Design review: a nanobody against a Roadblock/LC7 domain surface

This site poses a problem of mixed chemistry. Much of the surface is greasy, built from leucines, a phenylalanine and a tyrosine, and a binder must cover it with well-matched hydrophobic side chains. Polar backbone and charged groups sit among that grease, and any that are buried without a partner cost binding. The target is a Roadblock/LC7 domain-containing protein from Actinomycetota, and the binder is a nanobody of 120 residues. Structures and binding changes alike are computed, not measured: a model predicts each interface and judges it.

Target sequence: MTDQQSDSLAATLRPYRENPGVLAALLVSRDGFIVAADADQGVDVTAIAAHLGGVLDVGARLARELGQRETRHVFIELDDLTVLVSPFGDELLLALVGEAEALTCEYRLRRPPA
Starting nanobody: DVQLVESGGGLVQPGGSLRLSCAASGDTSLIFAMGWYRQAPGKQRELVATIYFLGVTEYADSVKGRFTISRDNAKNTVYLQMNSLRPEDTAVYYCNAITVGRSLSLIDYWGQGTLVTVSS

Folding the sequences together gives this model.
């Protein structure tokens, strides 16, 4: 991949970053190789990318136990952050890291009234 | 390859509504974004609305508040709900899909277009 090609792919991640609470958007191989990233200063995208394939692997094992064919999204809600990881084709994944107010499970699920 | 089939165009009075549909088939697993462009006679094709893989949407300023893009993942289909239509919305509307190819390049696929005419 050339520098110009990587810059073009990074531009495709910019729409996710229009919300400033989304701290990082990553396109990563299942092996942890960063294909493209758009992230705030100080976010260690290399360290994050190294774990994302494993997250999907655990989700895939759970899906098989439940008789499902695919994991569509995995949300990991932490103290102040949420991580969204989704398979993208067979060999890639897309991931977002965001603040809780910017990135919630409601992105894909409806919440019952309080 | 990805194939895109649009439907839903037609003739409508100003202030009316139409819903466009675009069904994607083929190698749809690497579609990064789907959307709608339009082209009026003598003009360049312009973006109307886009929906990205993780659900973020973008709209042209001229259609914000009137048009809504949405997606049905089970059907690999994207919709454009067009409300409060104006004569200037008259154009051929094209469905677009942006994919990531094997060389990690971006590849655009286009439908054949569906005509929308807004006229008394």
């Amino acid at each position: 991949m050339t520098d110009q090609q990587s810059d073009s792919l990074a531009a495709t991640l910019r729409p996710y970053r229009e919300n400033p609470g989304v701290l990082a958007a990553l396109l990563v191989s299942r092996d942890g190789f960063i294909v493209a990233a758009d992230a705030d200063q100080g976010v260690d995208v290399t360290a994050i990318a190294a774990h994302l394939g494993g997250v999907l692997d655990v989700g895939a094992r759970l899906a098989r136990e439940l008789g499902q064919r695919e994991t569509r999204h995995v949300f990991i809600e932490l103290d102040d952050l949420t991580v969204l990881v989704s398979p993208f084709g067979d060999e890639l994944l897309l991931a977002l890291v965001g603040e809780a107010e910017a990135l919630t499970c409601e992105y894909r699920l409806r919440r019952p009234p309080a | 390859d990805v194939q895109l089939v649009e439907s839903g165009g037609g003739l409508v009075q100003p202030g009316g509504s139409l819903r466009l549909s675009c069904a994607a088939s083929g190698d749809t697993s690497l579609i990064f974004a789907m959307g709608w462009y339009r082209q009026a006679p003598g003009k360049q094709r312009e973006l109307v609305a886009t929906i990205y893989f993780l659900g973020v949407t973008e709209y042209a300023d001229s259609v914000k508040g009137r048009f809504t893009i949405s997606r049905d993942n089970a059907k690999n289909t994207v919709y454009l709900q067009m409300n409060s239509l104006r004569p200037e919305d008259t154009a051929v509307y094209y469905c677009n899909a942006i994919t990531v190819g094997r060389s990690l390049s971006l590849i655009d696929y286009w439908g054949q277009g569906t005509l929308v005419t807004v006229s008394s």

Both chains are numbered sequentially, so the nanobody positions do not follow an antibody scheme. The binder meets the target through its three CDR loops. In the starting model, CDR1 and CDR2 cover target Tyr16, Phe88 and Leu94, while CDR3 reaches target Leu9, Thr12 and Val35. Each mutant below is compared with the best design so far.

1. The first mutant carries p.Phe53Tyr in CDR2. Phe53 packs against target Phe88 and Leu94, and its backbone hydrogen-bonds to target Tyr16. Once p.Phe53Tyr is in the sequence, predicted affinity will be about unchanged, so the substitution is not carried forward. Tyr53 keeps all of those contacts, and its side chain adds a hydrogen bond to the backbone of target Pro87. A likely reason for the lack of gain is that the new bond only repays the cost of burying a polar hydroxyl.

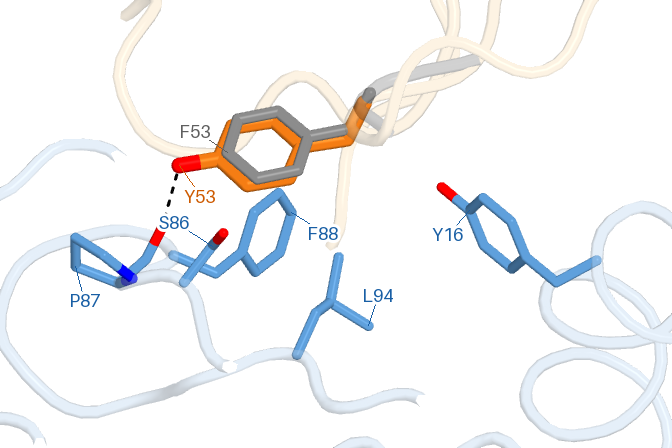
p.Phe53Tyr beside target Tyr16, Pro87, Phe88 and Leu94, with the old side chain gray, the new one orange and the target's residues blue. Throughout, dashed lines are the polar contacts of just the one model drawn; the text counts only contacts that most of the models share.

2. This mutant combines p.Phe32Tyr in CDR1, p.Tyr52Leu in CDR2 and p.Leu104Ile in CDR3. Phe32 packs on target Thr12, Leu13, Phe88 and Leu94; Tyr52 on Pro15 and Tyr16; Leu104 on Met1 and Val35. Predicted effect on affinity of the three together: strongly detrimental. The best design so far stands. The model no longer places the complex reliably, so there are no new contacts to read. Tyr52Leu gives up an aromatic ring next to target Pro15 and Tyr16, which may contribute, but the three substitutions cannot be separated.

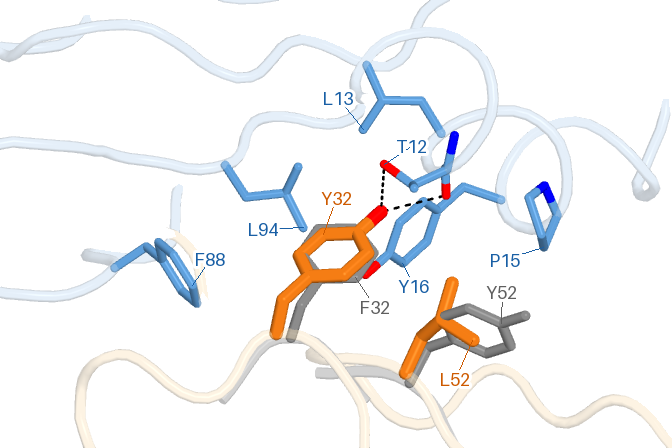
p.Phe32Tyr and p.Tyr52Leu near target Thr12, Leu13, Pro15, Tyr16, Phe88 and Leu94.

3. Here p.Phe32Tyr is paired with p.Leu54Phe in CDR2. Phe32 has the contacts just described. Leu54 packs on target Tyr16, Leu84, Leu94 and Leu96, and its backbone hydrogen-bonds to Tyr16. Introduce p.Phe32Tyr and p.Leu54Phe and what you get is a large predicted decline in binding, so neither is kept. The modelled complex is again too uncertain to yield contacts. One plausible factor is size, since phenylalanine is bulkier than the leucine it replaces, though the fault could lie with either substitution.

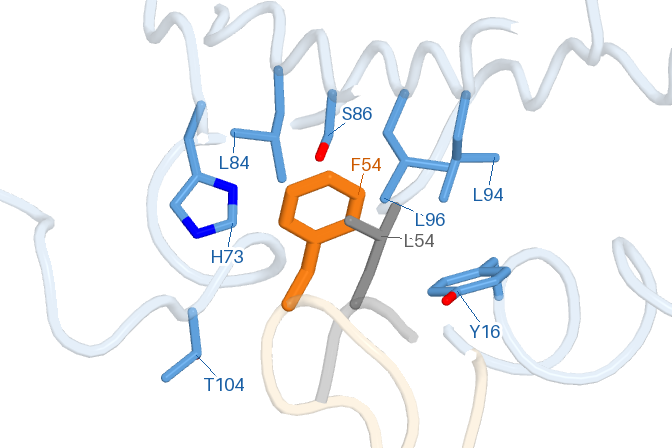
p.Leu54Phe near target Tyr16, Leu84, Leu94 and Leu96.

4. The next mutant carries p.Ser29Met in CDR1 and p.Phe53Val in CDR2. Ser29 makes a backbone-to-backbone hydrogen bond with target Gly89, and Phe53 packs on Phe88 and Leu94. Together, p.Ser29Met and p.Phe53Val seem to diminish predicted affinity sharply, and the best design so far is unchanged. No dependable interface is modelled. Valine is smaller than phenylalanine and has no ring, so it probably covers target Phe88 and Leu94 less well; the share due to Ser29Met is unknown.

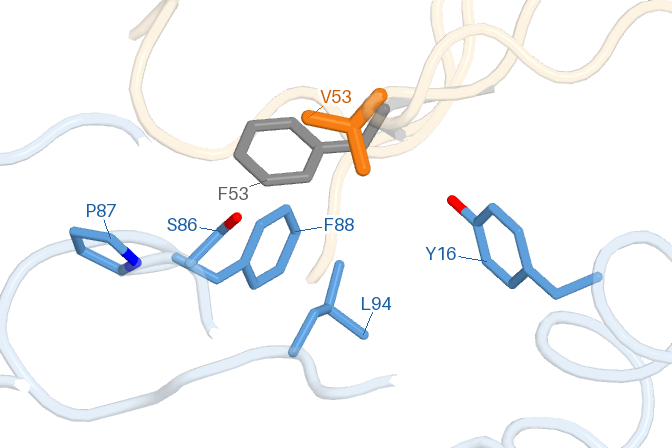
p.Phe53Val, laid onto the earlier design's pose, near target Tyr16, Phe88 and Leu94.

5. Two substitutions come together here: p.Phe32Tyr and p.Tyr52Ile. The first residue lies against target Thr12, Leu13, Phe88 and Leu94, the second against Pro15 and Tyr16. The binder carrying p.Phe32Tyr and p.Tyr52Ile is predicted to underperform the best design so far by a wide margin, and both are dropped. The model offers no trustworthy contacts for either new side chain. Tyrosine at position 32 places a polar hydroxyl among mostly hydrophobic neighbors, a possible cost, but the pair does not show which change matters more.

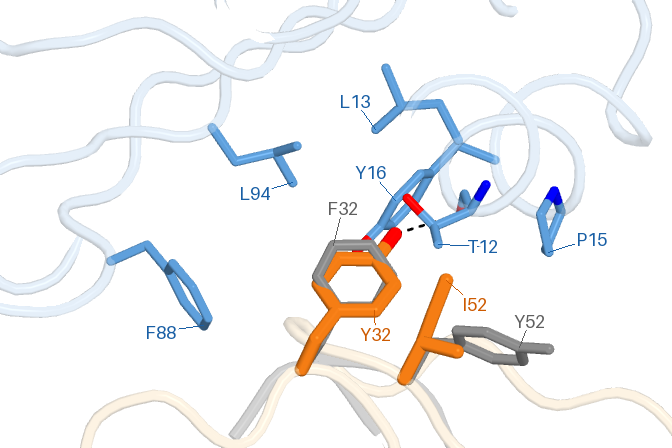
p.Phe32Tyr and p.Tyr52Ile near target Thr12, Leu13, Pro15, Tyr16, Phe88 and Leu94.

6. This mutant has p.Leu30Lys in CDR1 and p.Leu54His in CDR2. Leu30 packs on target Phe88 and Gly89, while Leu54 sits against Tyr16, Leu84, Leu94 and Leu96. Once p.Leu30Lys and p.Leu54His are in the sequence, predicted affinity will be far lower, and neither is carried forward. The binding arrangement is not resolved with any certainty. Histidine is more polar than leucine and so probably suits target Leu84, Leu94 and Leu96 poorly; the effect of Lys30 cannot be judged from this pair.

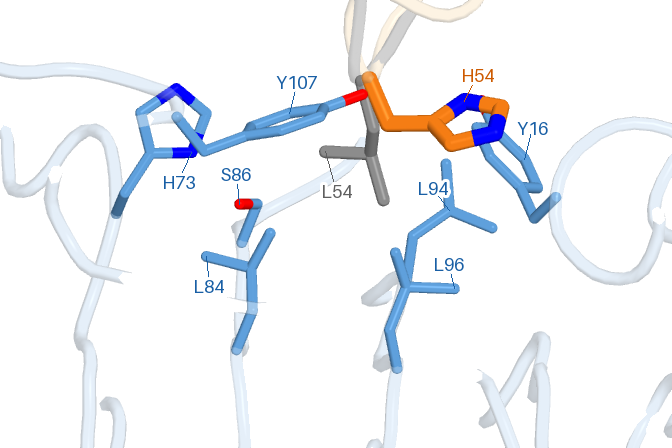
p.Leu54His, laid onto the earlier design's pose, near target Tyr16, Leu84, Leu94 and Leu96.

7. Next come p.Leu30Arg in CDR1 and p.Leu106Phe in CDR3. Leu30 packs on target Phe88 and Gly89, and Leu106 on Leu9 and Thr12. Predicted effect on affinity of the pair: beneficial. Both are carried forward. Arg30 now forms a salt bridge with target Glu91, and Phe106 packs on Ala11, Leu27 and Ala36. The binder also shifts on the surface, bringing its Ile98 against target Ala10 and Ala11. Pairing opposite charges at Glu91 is a likely help, but the gain belongs to both substitutions jointly.

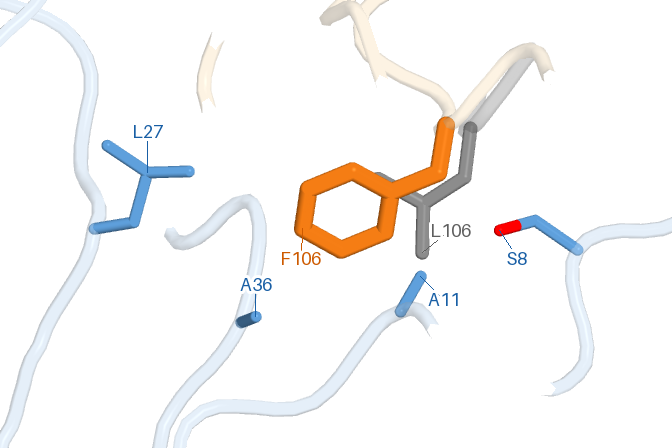
p.Leu106Phe near target Ser8, Ala11, Leu27 and Ala36, with the old binder laid onto the new pose.

8. A single substitution follows, p.Phe32Gly. In the shifted pose, Phe32 packs on target Leu13, Tyr16, Leu27, Phe88 and Leu94. Introduce p.Phe32Gly and what you get is a predicted decline in binding, so Phe32 stays. Gly32 keeps only marginal contact with target Tyr16 and Phe88, and the pose moves again, with Ile98 leaving Ala10 and Ala11. The likely reason is simple: glycine has no side chain with which to cover this hydrophobic patch.

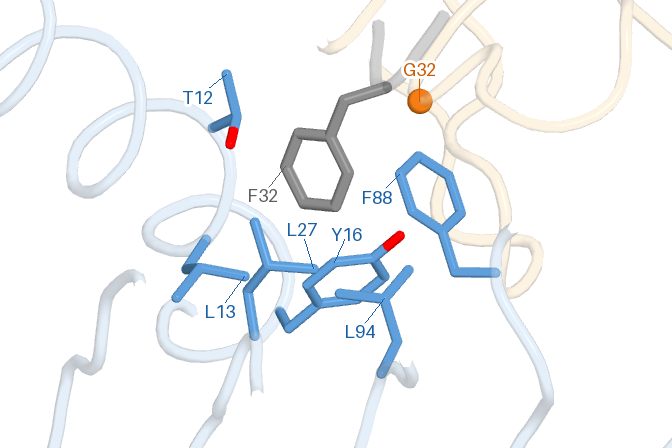
p.Phe32Gly near target Leu13, Tyr16, Leu27, Phe88 and Leu94.

9. This mutant brings together p.Phe32Trp, p.Tyr52Leu and p.Ile98Val, the last in CDR3. Phe32 has the contacts listed above, Tyr52 packs on target Pro15 and Tyr16 and hydrogen-bonds through its side chain to the backbone of Ala10, and Ile98 packs on Ala10 and Ala11. In combination, p.Phe32Trp, p.Tyr52Leu and p.Ile98Val seem to diminish predicted affinity greatly. None is kept. Trp32 packs broadly and gains a hydrogen bond to target Thr12, while Leu52 still touches Pro15 and Tyr16. Leucine cannot replace the side-chain hydrogen bond of tyrosine, which may account for part of the loss; Val98 also has no steady contact.

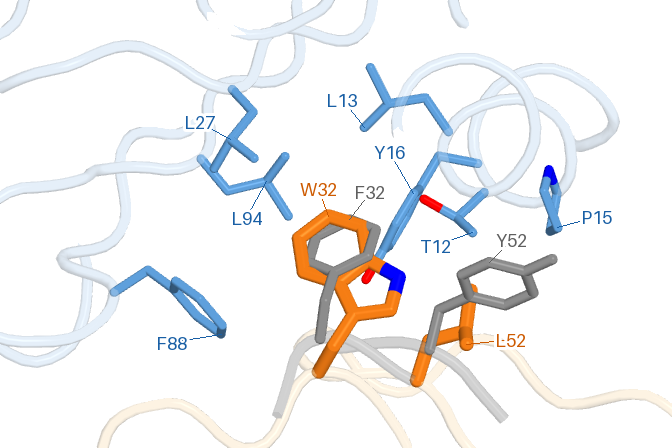
p.Phe32Trp and p.Tyr52Leu near target Thr12, Leu13, Pro15, Tyr16, Leu27 and Phe88.

10. Here the substitutions are p.Leu54Met and p.Ile98Ala. Leu54 packs on target Ser86 and Leu94 in the current pose, and Ile98 on Ala10 and Ala11. The binder carrying p.Leu54Met and p.Ile98Ala is expected to underperform the best design so far, which remains in place. Met54 actually gains contacts, reaching target Tyr16, Leu84 and Leu96 as well, whereas Ala98 holds no steady contact. The pose shifts too, and the contacts do not settle which change is to blame.

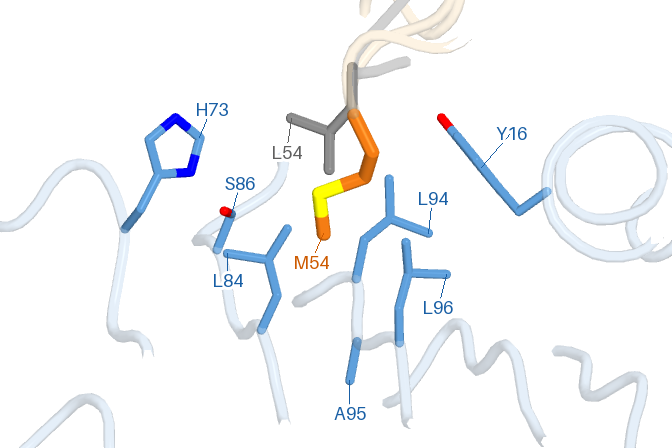
p.Leu54Met near target Tyr16, Leu84, Ser86, Leu94 and Leu96.

11. Both substitutions in this mutant fall in CDR2: p.Tyr52Asp and p.Phe53Ile. Tyr52 packs on target Pro15 and Tyr16 and hydrogen-bonds to the backbone of Ala10; Phe53 packs on Ser86, Phe88 and Leu94. Once p.Tyr52Asp and p.Phe53Ile are in the sequence, predicted affinity will be much lower, and the best design so far is retained. The model cannot settle on an interface. Aspartate swaps a ring for a negative charge beside Pro15 and Tyr16, a probable mismatch, but Phe53Ile may contribute as well.

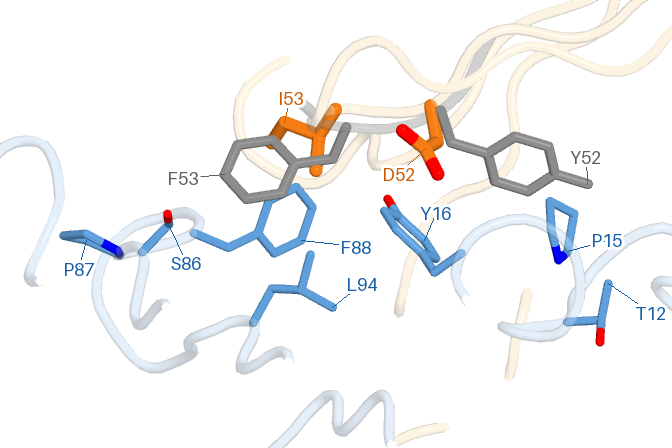
p.Tyr52Asp and p.Phe53Ile, laid onto the earlier design's pose, near target Pro15, Tyr16, Ser86, Phe88 and Leu94.

12. This mutant pairs p.Phe32Leu with p.Tyr52His. Phe32 spans target Leu13, Tyr16, Leu27, Phe88 and Leu94, and Tyr52 has the contacts just given. Predicted effect on affinity of the two together: detrimental. Neither is adopted. Leu32 reaches only target Thr12 and Phe88. His52 still packs on Pro15 and Tyr16 but loses the bond to Ala10. The smaller, non-aromatic leucine probably covers less of the hydrophobic patch, though His52 may share the blame.

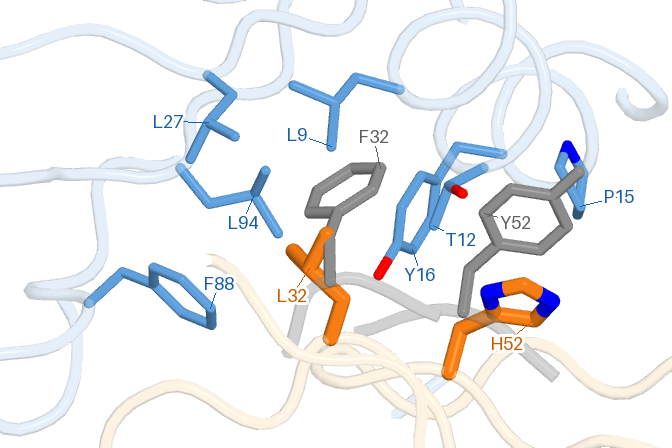
p.Phe32Leu and p.Tyr52His near target Thr12, Pro15, Tyr16, Leu27, Phe88 and Leu94.

13. Three substitutions arrive together: p.Tyr52Trp in CDR2, with p.Val100Tyr and p.Phe106Pro in CDR3. Tyr52 touches target Pro15, Tyr16 and the Ala10 backbone; Val100 packs on Phe88 and Leu92; Phe106 packs on Ala11, Leu27 and Ala36. Introduce p.Tyr52Trp, p.Val100Tyr and p.Phe106Pro and what you get is a predicted improvement in binding. All three are carried forward. Trp52 packs on target Thr12, Pro15 and Tyr16, Pro106 on Asp7, Ser8 and Leu9. Tyr100 packs on Leu9, Phe88 and Leu92 and hydrogen-bonds to Glu91. A side chain that is both aromatic and polar plausibly suits this mixed patch, but the credit cannot be divided.

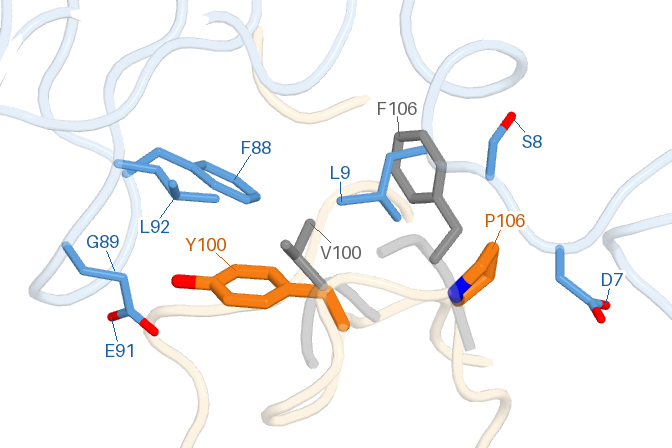
p.Val100Tyr and p.Phe106Pro near target Asp7, Ser8, Leu9, Phe88, Glu91 and Leu92.

14. The next pair is p.Ser29Ala in CDR1 and p.Asn96Ile in CDR3. Ser29 bonds backbone to backbone with target Gly89, and Asn96 has no steady contact with the target. Together, p.Ser29Ala and p.Asn96Ile seem to diminish predicted affinity severely, so both are left out. No reliable pose emerges. The earlier contacts do not explain the size of the drop, because alanine still has a backbone able to make the Gly89 bond and Asn96 was not touching the target.

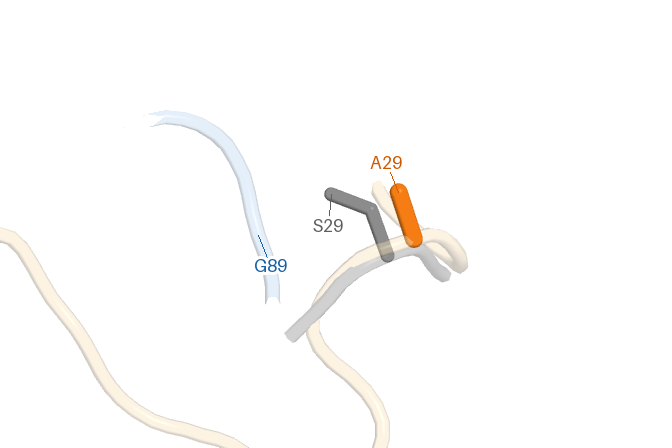
p.Ser29Ala, laid onto the earlier design's pose, near target Gly89.

15. This mutant carries p.Arg30Ser, p.Leu54Tyr and p.Pro106Leu. Arg30 holds the salt bridge with target Glu91, Leu54 packs on Tyr16, Leu84, Leu94 and Leu96, and Pro106 lies on Asp7, Ser8 and Leu9. The binder carrying p.Arg30Ser, p.Leu54Tyr and p.Pro106Leu is predicted to fall far short of the best design so far, which is kept whole. Its interface is not modelled with confidence. Serine has no charge to pair with Glu91, a likely loss, but three changes at once leave the cause open.

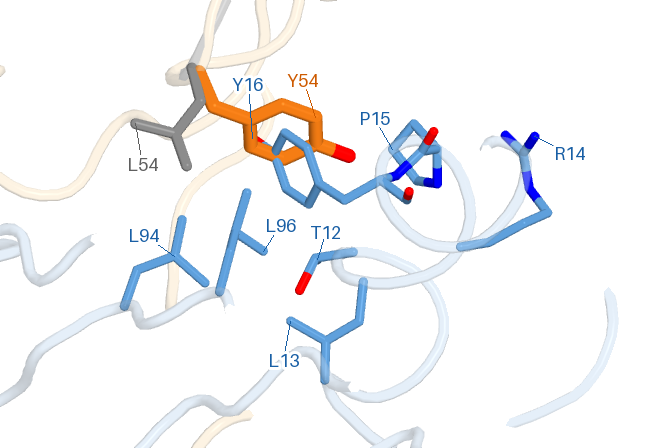
p.Leu54Tyr, laid onto the earlier design's pose, near target Tyr16, Leu94 and Leu96.

16. Now p.Pro106Leu is tested alone. Pro106 packs on target Asp7, Ser8 and Leu9. Once p.Pro106Leu is in the sequence, predicted affinity will be higher, and the substitution is carried forward. Leu106 packs on Ser8 and Leu9. Elsewhere, Tyr100 gains a side-chain hydrogen bond to the backbone of target Phe88, and the binder's Arg102 forms a salt bridge with Glu91. Leucine, a flexible hydrophobic side chain, probably suits Leu9 better than proline does. The result also suggests that the previous mutant failed through Arg30Ser, Leu54Tyr or their combination with Leu106.

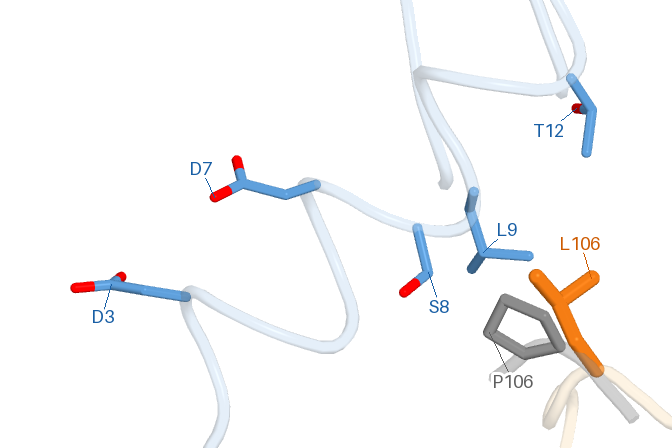
p.Pro106Leu near target Asp7, Ser8, Leu9 and Thr12.

This last mutant is the overall best, with predicted binding far better than that of the starting nanobody. It differs from the start by p.Leu30Arg, p.Tyr52Trp and p.Val100Tyr; position 106 has returned to its original leucine.

Final nanobody: DVQLVESGGGLVQPGGSLRLSCAASGDTSRIFAMGWYRQAPGKQRELVATIWFLGVTEYADSVKGRFTISRDNAKNTVYLQMNSLRPEDTAVYYCNAITYGRSLSLIDYWGQGTLVTVSS

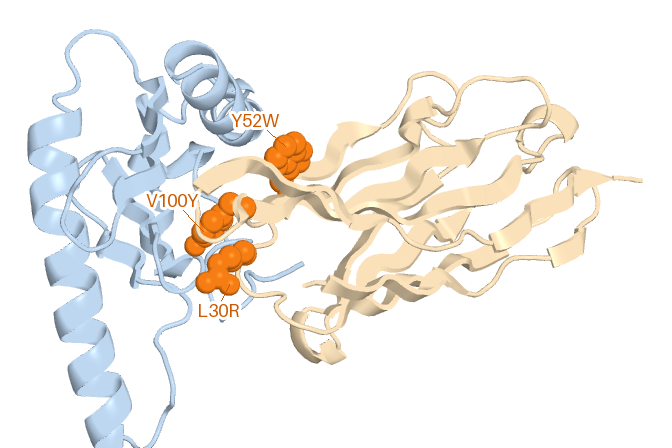
The whole final complex, target pale blue and binder pale orange, with the side chains that differ from the start (Arg30, Trp52 and Tyr100) as orange spheres.

What this target wants from a binder, as far as the predictions go, is a hydrophobic center with positive charge near Glu91. At position 32 they favor phenylalanine: glycine alone is worse, and tyrosine, tryptophan and leucine appear only in losing combinations. Position 53 accepts phenylalanine or tyrosine about equally, while valine and isoleucine occur only in mutants that fare far worse. Leucine is the safest choice at 54, since phenylalanine, histidine, methionine and tyrosine all sit in weaker mutants, though never alone.

Position 52 favors a large aromatic over target Pro15 and Tyr16. Tryptophan is in the best design, while leucine, isoleucine, aspartate and histidine all come with losses, always in company. Around Glu91, the predictions favor arginine at 30 and 102 and tyrosine at 100, although no mutant isolates any of these. At 106, leucine clearly beats proline; phenylalanine features in an improved mutant but is never compared directly with leucine. Ser29 is best left alone, with the doubt that both of its replacements came with other changes.

The things to avoid, then, are small or charged side chains over the hydrophobic center, and the loss of positive charge facing Glu91. Extra contacts alone are a poor guide, as Trp32 and Met54 gain them in mutants predicted to bind less well.